The target is a DUF192 domain-containing protein from Alphaproteobacteria.

Target sequence: MILHTASGVHRIDIEVAESDQEKAYGLMFRRSLGDDQGMLFPYPTAHEITMWMRNTFIPLDMIFIRADGIVHRVETDTEPHSERIIGSQGDVTGVLEMKAGSARRLGIKPGDRVEHSHFKAAAKR

Starting minibinder: GQAIVPNIDAKAFLKNAAKQLIKQAKEEGLSEDELYELLDEQFDFFEENGFAEQDGRKYSKEEFREFVDEARKEREAQ

Computed backbone of the complex, before any changes:
């Protein structure tokens, strides 16, 4: 996965949570993530996506990504073990989770572009 | 984190959890004793939160251990 931000071009090694069971497990019980590692939660249709930190031991940054690969919203420094519902606040097709501080380090902002095969142009007009 | 997913398939979830536990154990360098301690902790969480039950079928910790043992053997065969 490639992130295009104001600070440059960044390559991220991702795990992909494709199935419902993979998404429901997510990053639960993980004790570490590398600086340039993350997990992508891809969805086939754009809608409101909800996440939480249930049984998640490390703080994370959550990057909500629209169907065209544009960053919609960034939730930083999520609280470990929290069951607070964190929503995309709009229609998205993916969430990228990275360890907390990654969005600040890489300069990830709303409007930035994510390059990955999942974020190709949506259905034809 | 993880996505909030309603009505999850309990068997599929536990099988995936078993694969993820084996992957985590290898990545973190866990001993066999540490692996089974983490297994016990994870299953207790799954049971308490309804991940180990579907349509009156309750999965046991022993059944989860079997899934973990299967996932370990599959990974070693690769």
């Amino acid at each position: 996965m490639i992130l295009h931000t104001a600070s440059g071009v960044h390559r991220i090694d991702i795990e992909v949570a494709e199935s419902d069971q993979e998404k429901a497990y997510g990053l639960m019980f993980r004790r570490s993530l590398g600086d340039d590692q993350g997990m992508l939660f891809p969805y086939p249709t754009a809608h409101e996506i909800t996440m939480w930190m249930r049984n998640t031991f490390i703080p994370l940054d959550m990057i909500f990504i629209r169907a065209d690969g544009i960053v919609h919203r960034v939730e930083t420094d999520t609280e470990p073990h929290s069951e607070r519902i964190i929503g995309s606040q709009g229609d998205v097709t993916g969430v990228l989770e990275m360890k907390a501080g990654s969005a600040r380090r890489l300069g990830i902002k709303p409007g930035d572009r994510v390059e990955h095969s999942h974020f190709k142009a949506a259905a034809k007009r | 984190g993880q996505a909030i997913v309603p009505n999850i398939d309990a068997k599929a979830f536990l099988k995936n959890a078993a694969k993820q536990l084996i992957k985590q154990a290898k990545e973190e360098g866990l001993s066999e004793d540490e692996l089974y301690e983490l297994l016990d902790e994870q299953f207790d969480f799954f049971e308490e939160n309804g991940f180990a039950e579907q349509d009156g079928r309750k999965y046991s910790k022993e059944e989860f251990r079997e899934f973990v043992d299967e996932a370990r053997k599959e990974r070693e065969a690769q």

Every structure and outcome here is a computed view of the interface, not a laboratory measurement.

What happens when the starting binder, our first template, takes N16R in its first helix and F51L in a loop? It is predicted to bind much worse. R16 forms a salt bridge with target E22 but gives up asparagine's hydrogen bond to the target's Q21 backbone, while L51 only grazes target M28. A new charge pair does not guarantee a gain.

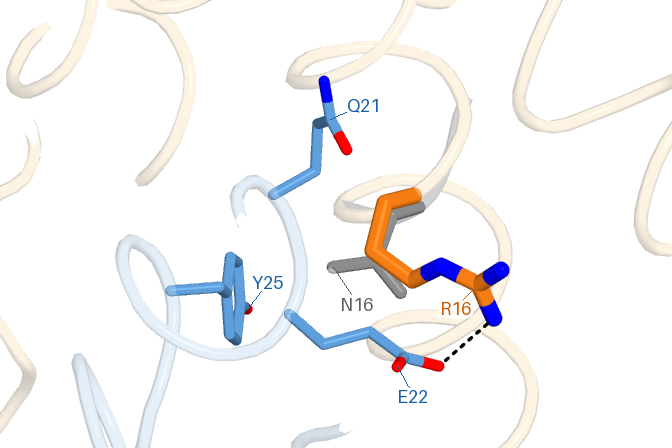
N16R beside target Q21, E22 and Y25, with the old side chain gray, the new one orange and target residues blue. Here and below, any dashes link polar atoms that lie close in one sampled model; the discussion ignores those that don't recur across predictions.

How do I8N, K23T and F51W fare together? Predicted binding is worse. W51 reaches target M28, but polar N8 nearly abandons the spot where isoleucine lay against target D20 and Q21. In the first helix, T23 cannot keep lysine's salt bridge to target E15.

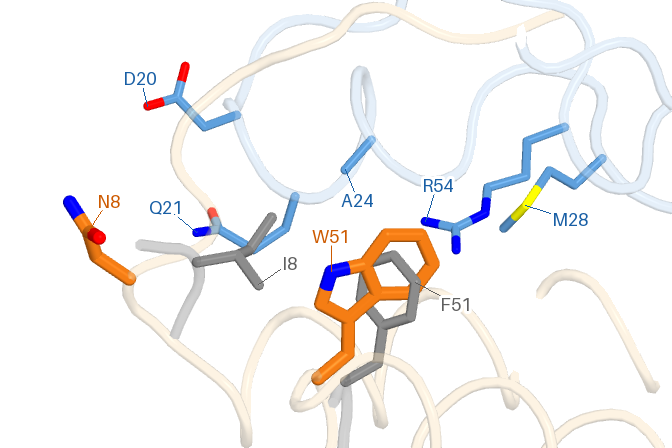
I8N and F51W with target D20, Q21, A24, M28 and R54.

What about Q2D in the N-terminal loop, with Q20N in the first helix? This variant is predicted to bind worse. N20 still touches target Y25. D2 hydrogen-bonds to target W52 but loses glutamine's bonds to target T56 and the R54 backbone. Aspartate has no amide to donate a hydrogen bond, which may matter here.

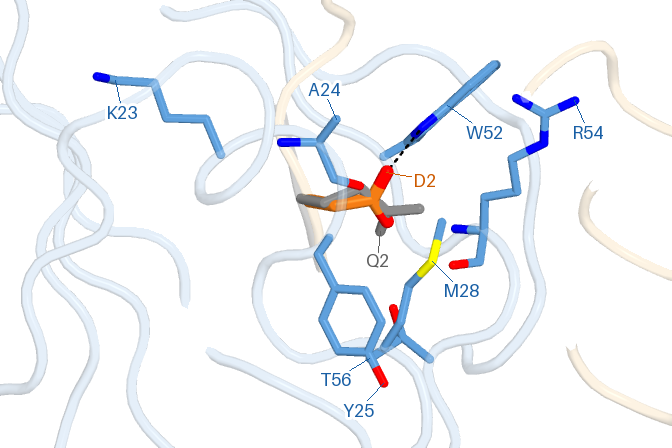
Q2D among target A24, M28, W52, R54 and T56.

Can methionine stand in for a ring in the first helix, as in F13M? The binder is predicted to bind worse. M13 keeps target Q21, A24 and Y25 but misses M28. This mutation comes alone, suggesting that a broad, rigid ring suits the patch better than a flexible chain.

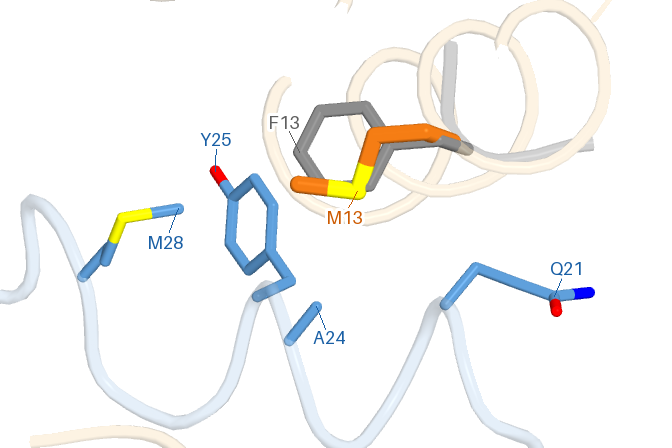
F13M against target Q21, A24, Y25 and M28.

Where do I4L, A17P and N49T lead? They lead to worse predicted binding. L4 keeps isoleucine's partners, and T49, in the second helix, gains hydrogen bonds to target R54 and N55. P17 still meets target Y25, but proline may distort the first helix, where binder K23 and Q24 lose their bonds to the target.

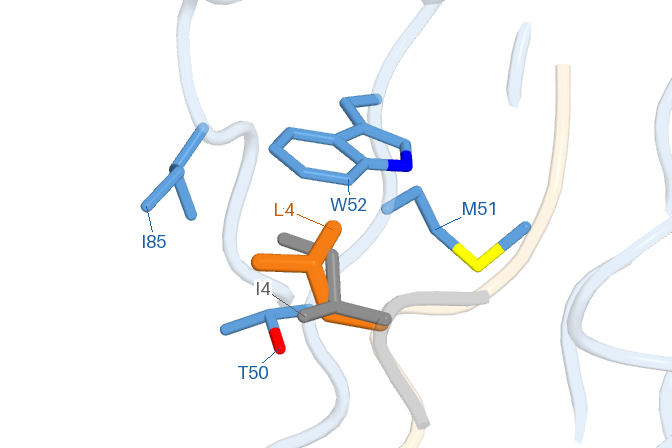
I4L beside target T50, M51, W52 and I85.

What does N49D do by itself? It is predicted to bind better, and the variant becomes the template. Asparagine only brushed target R54, whereas aspartate forms a salt bridge with it and a hydrogen bond with target N55. These apparently outweigh the like charge of nearby target E83.

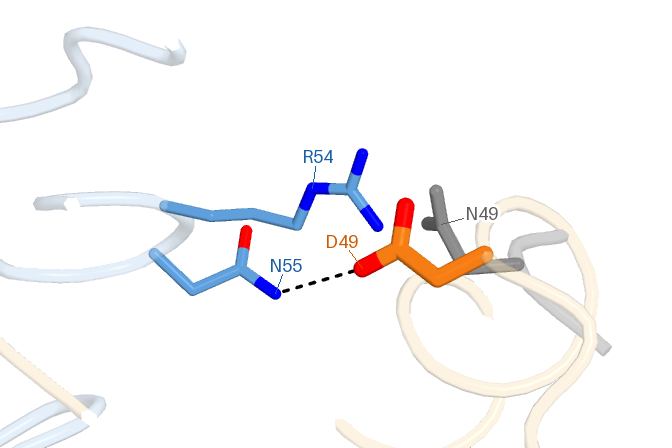
N49D with target R54 and N55.

How does this template respond to A3Y, I8N and E28Q? The variant is expected to bind much worse. In the N-terminal loop, Y3 extends to target Y43, I49 and M51. However, N8 lets go of target D20, Q21 and A24, and Q28 loses a faint contact with target R31. Added bulk at one position does not rescue the set.

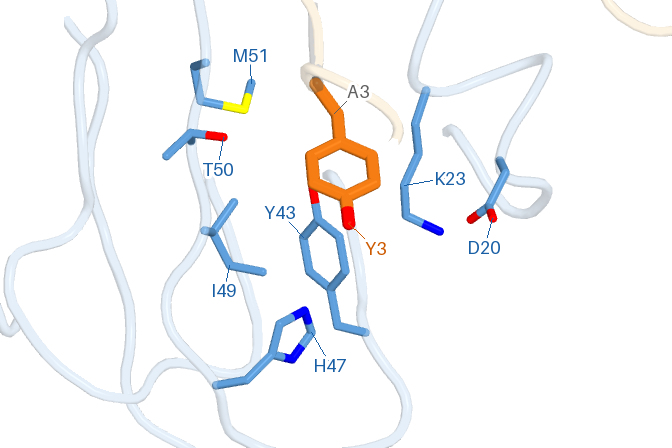
A3Y near target K23, Y43, I49 and M51.

Suppose the first helix takes F13N and A17E? Predicted binding is much worse, and the binder can no longer be placed on the target with confidence. Both original residues rested on target Y25, so polar replacements plausibly spoil a hydrophobic surface, though no reliable new contacts confirm this.

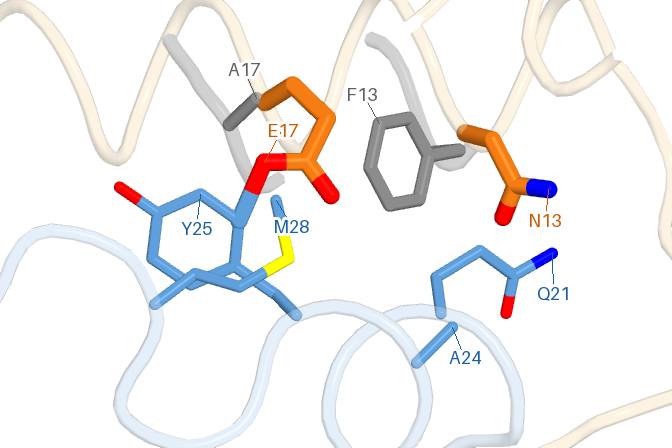
F13N and A17E with target Q21, A24, Y25 and M28.

What comes of V5M, I8S and A12E? The trio is predicted to bind worse. M5 adds target K23 to valine's partners, and E12 touches target Q21 as alanine did. Small, polar S8 makes no lasting contact, again hinting that this loop position needs a nonpolar side chain.

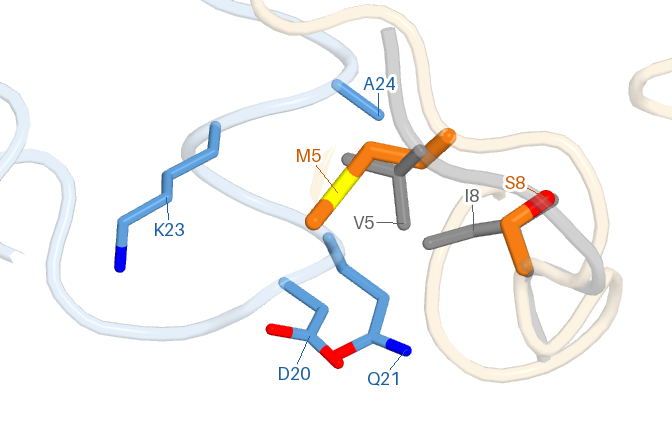
V5M and I8S by target D20, Q21, K23 and A24.

And A3I with V5R, in the same loop? The prediction is for worse binding. I3 gains target A24, Y43 and M51, while R5 trades valine's contact with target A24 for a salt bridge to D20. Charge may be a poor substitute for that nonpolar fit, although the two mutations cannot be separated.

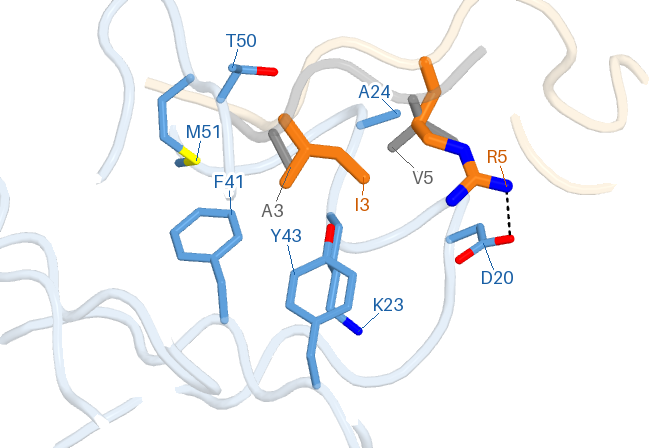
A3I and V5R with target D20, K23, A24, Y43 and M51.

What if the first residue gains a side chain through G1H? This binder is predicted to bind worse. Glycine's backbone bonded to target L27 and T56. Histidine instead takes over binder Q2's place at target A24, M28 and W52, displacing Q2 toward target K23 and Y43. The tip seems to fit best with no side chain.

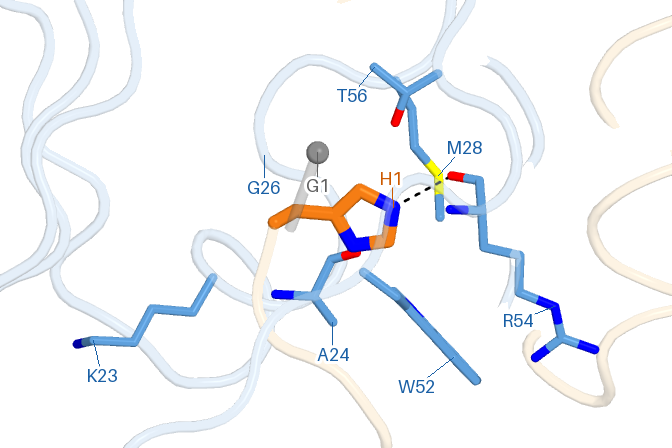
G1H among target A24, M28, W52, R54 and T56.

How do F13I, F45Q and F46M work out across the two helices? Binding is predicted to be much worse. I13 and M46 both lose target Y25, while Q45 stays by target F29 and N55. The binder's rings probably cover the target's aromatic side chains better than these replacements can.

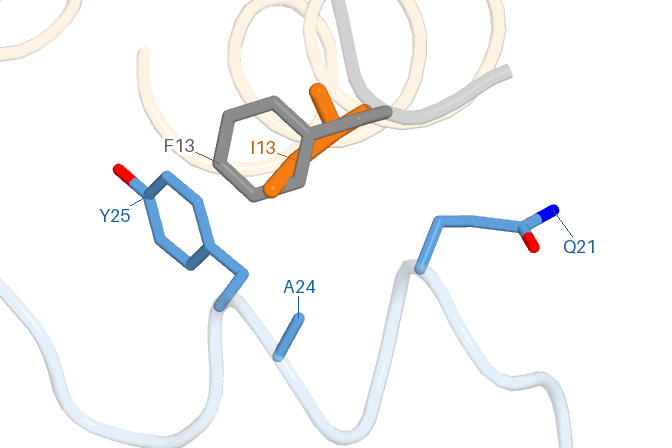
F13I beside target Q21, A24 and Y25.

What follows from N16Y and Q42R? The pair is predicted to bind better, and both mutations join the template. Y16 gives up the hydrogen bond to target Q21 but still touches Q21 and E22 and now reaches Y25. In the second helix, R42 lies against target F29 as glutamine did. The added aromatic contact is a plausible cause, though neither mutation is tried alone.

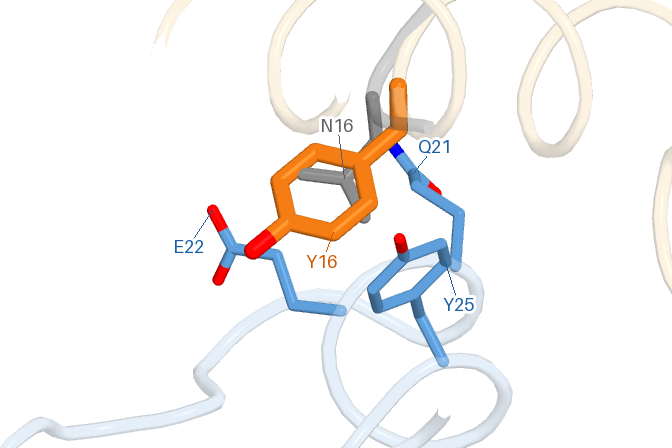
N16Y with target Q21, E22 and Y25.

What does F46E alone do to the second helix? It is predicted to make binding much worse. Glutamate loses phenylalanine's contact with target F29, and binder R42 and F45 come away from that ring too. F46 thus appears to anchor this helix on a surface ill suited to a carboxylate.

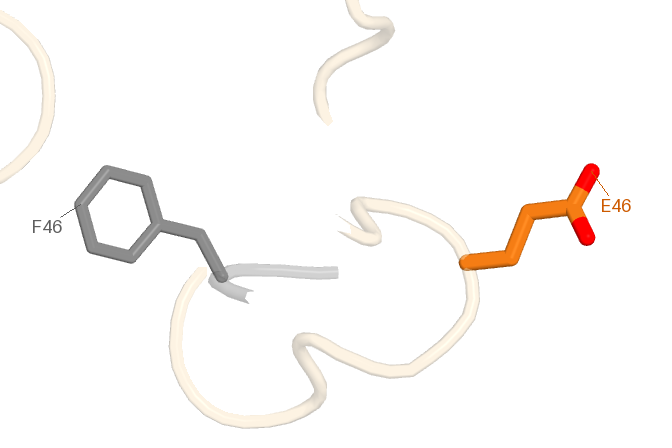
F46E, with the old binder laid onto the new pose and no target residue near enough to draw.

How about G1N, A17V and F51M? This combination is predicted to bind much worse. N1 hydrogen-bonds to target L27, W52, T56 and E97, and V17 stays on target Y25, but M51 loses phenylalanine's contact with target M28. Crowding at positions 1 or 17 may contribute, but the contacts alone do not explain so large a drop.

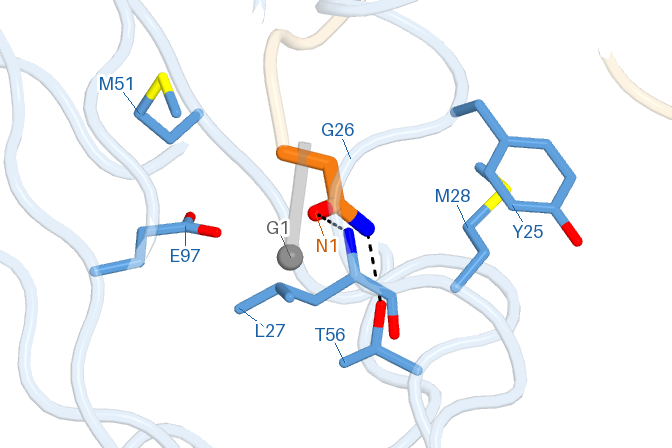
G1N near target L27, M28, T56 and E97.

What is the effect of I4V with F13M? Worse binding is predicted. V4 keeps its backbone bond to target T50 and its contacts with M51 and W52, but no longer reaches I85. M13 holds target A24 and Y25 and adds Q21, yet it lacks the ring, and this mutation was already unfavorable alone.

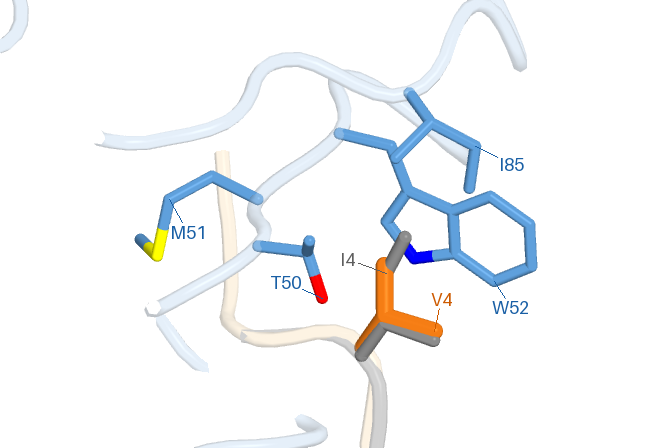
I4V against target T50, M51, W52 and I85.

Where do Q2N, I8V and Q24E take the template? They are predicted to improve binding, and all are carried forward. Like aspartate earlier, N2 loses target T56 and gains a hydrogen bond to W52, but it also keeps the bond to the target's R54 backbone, presumably through its amide. V8 stays nonpolar, swapping target A24 for Q21 beside D20, and E24 only skims target R31, as glutamine did. No single mutation can take the credit.

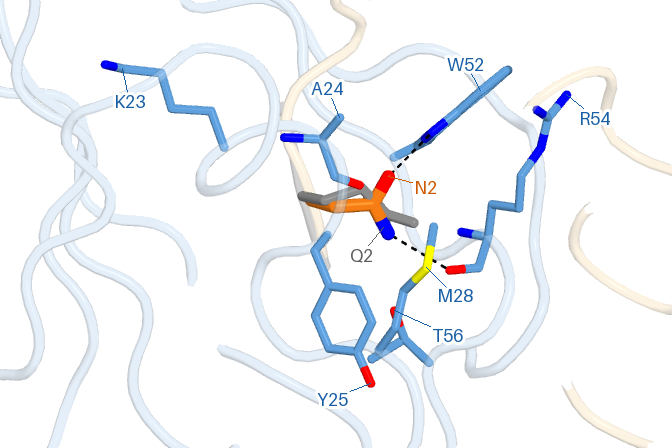
Q2N among target A24, M28, W52, R54 and T56.

What do A3G and V5L change? Predicted binding is about the same, so the template stays. G3 loses alanine's contacts with the target's K23 and M51 side chains but keeps the backbone bond to K23. L5 meets target D20, K23 and A24 just as valine did. The backbone may be what counts at position 3.

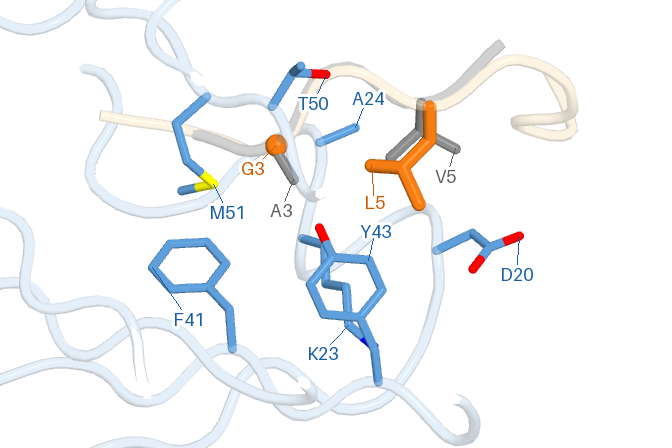
A3G and V5L with target D20, K23, A24 and M51.

How does the first helix take A17F and E28L? The variant is predicted to bind much worse. F17 adds target F29 to alanine's contact with Y25, and position 28 stays out of contact before and after. These contacts do not explain the loss, though a large ring may crowd a space sized for alanine.

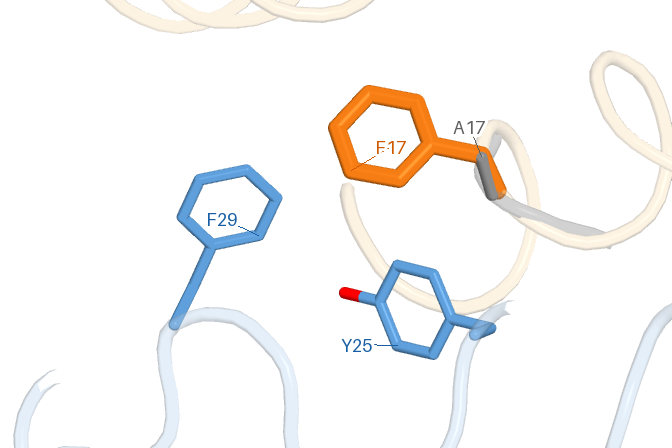
A17F beside target Y25 and F29.

The best design carries Q2N, I8V, N16Y, Q24E, Q42R and N49D. It is predicted to bind much better than the starting binder, with a confidently modelled interface.

Final sequence: GNAIVPNVDAKAFLKYAAKQLIKEAKEEGLSEDELYELLDERFDFFEEDGFAEQDGRKYSKEEFREFVDEARKEREAQ

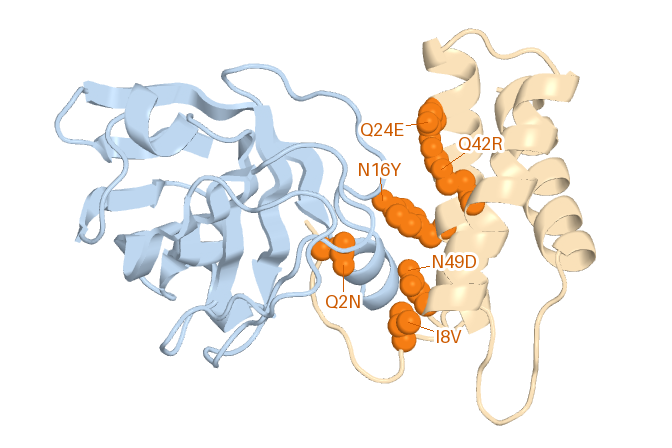
The final complex, with the target pale blue, the binder pale orange and side chains that differ from the start as orange spheres.

For this target, the predictions favor an N-terminal loop whose backbone bonds to target L27, W52, K23 and T50. That loop does best with glycine at position 1, an amide at 2, a small residue at 3, isoleucine at 4 to reach target I85, and aliphatic side chains at 5 and 8 near target D20.

On the helices, they favor binder F13 and Y16 around target Y25, with a small A17 alongside, and binder F45 and F46 against target F29. Binder F51 covers target M28, and aspartate at 49 sits by target R54 and N55.

They disfavor a side chain at the binder's tip, polar residues at 8, and loss of the rings at 13 or 46. Larger residues at 17 also look risky, though they appear only alongside other mutations. Extra contacts or salt bridges are no assurance of better predicted binding when an existing fit is given up to make them.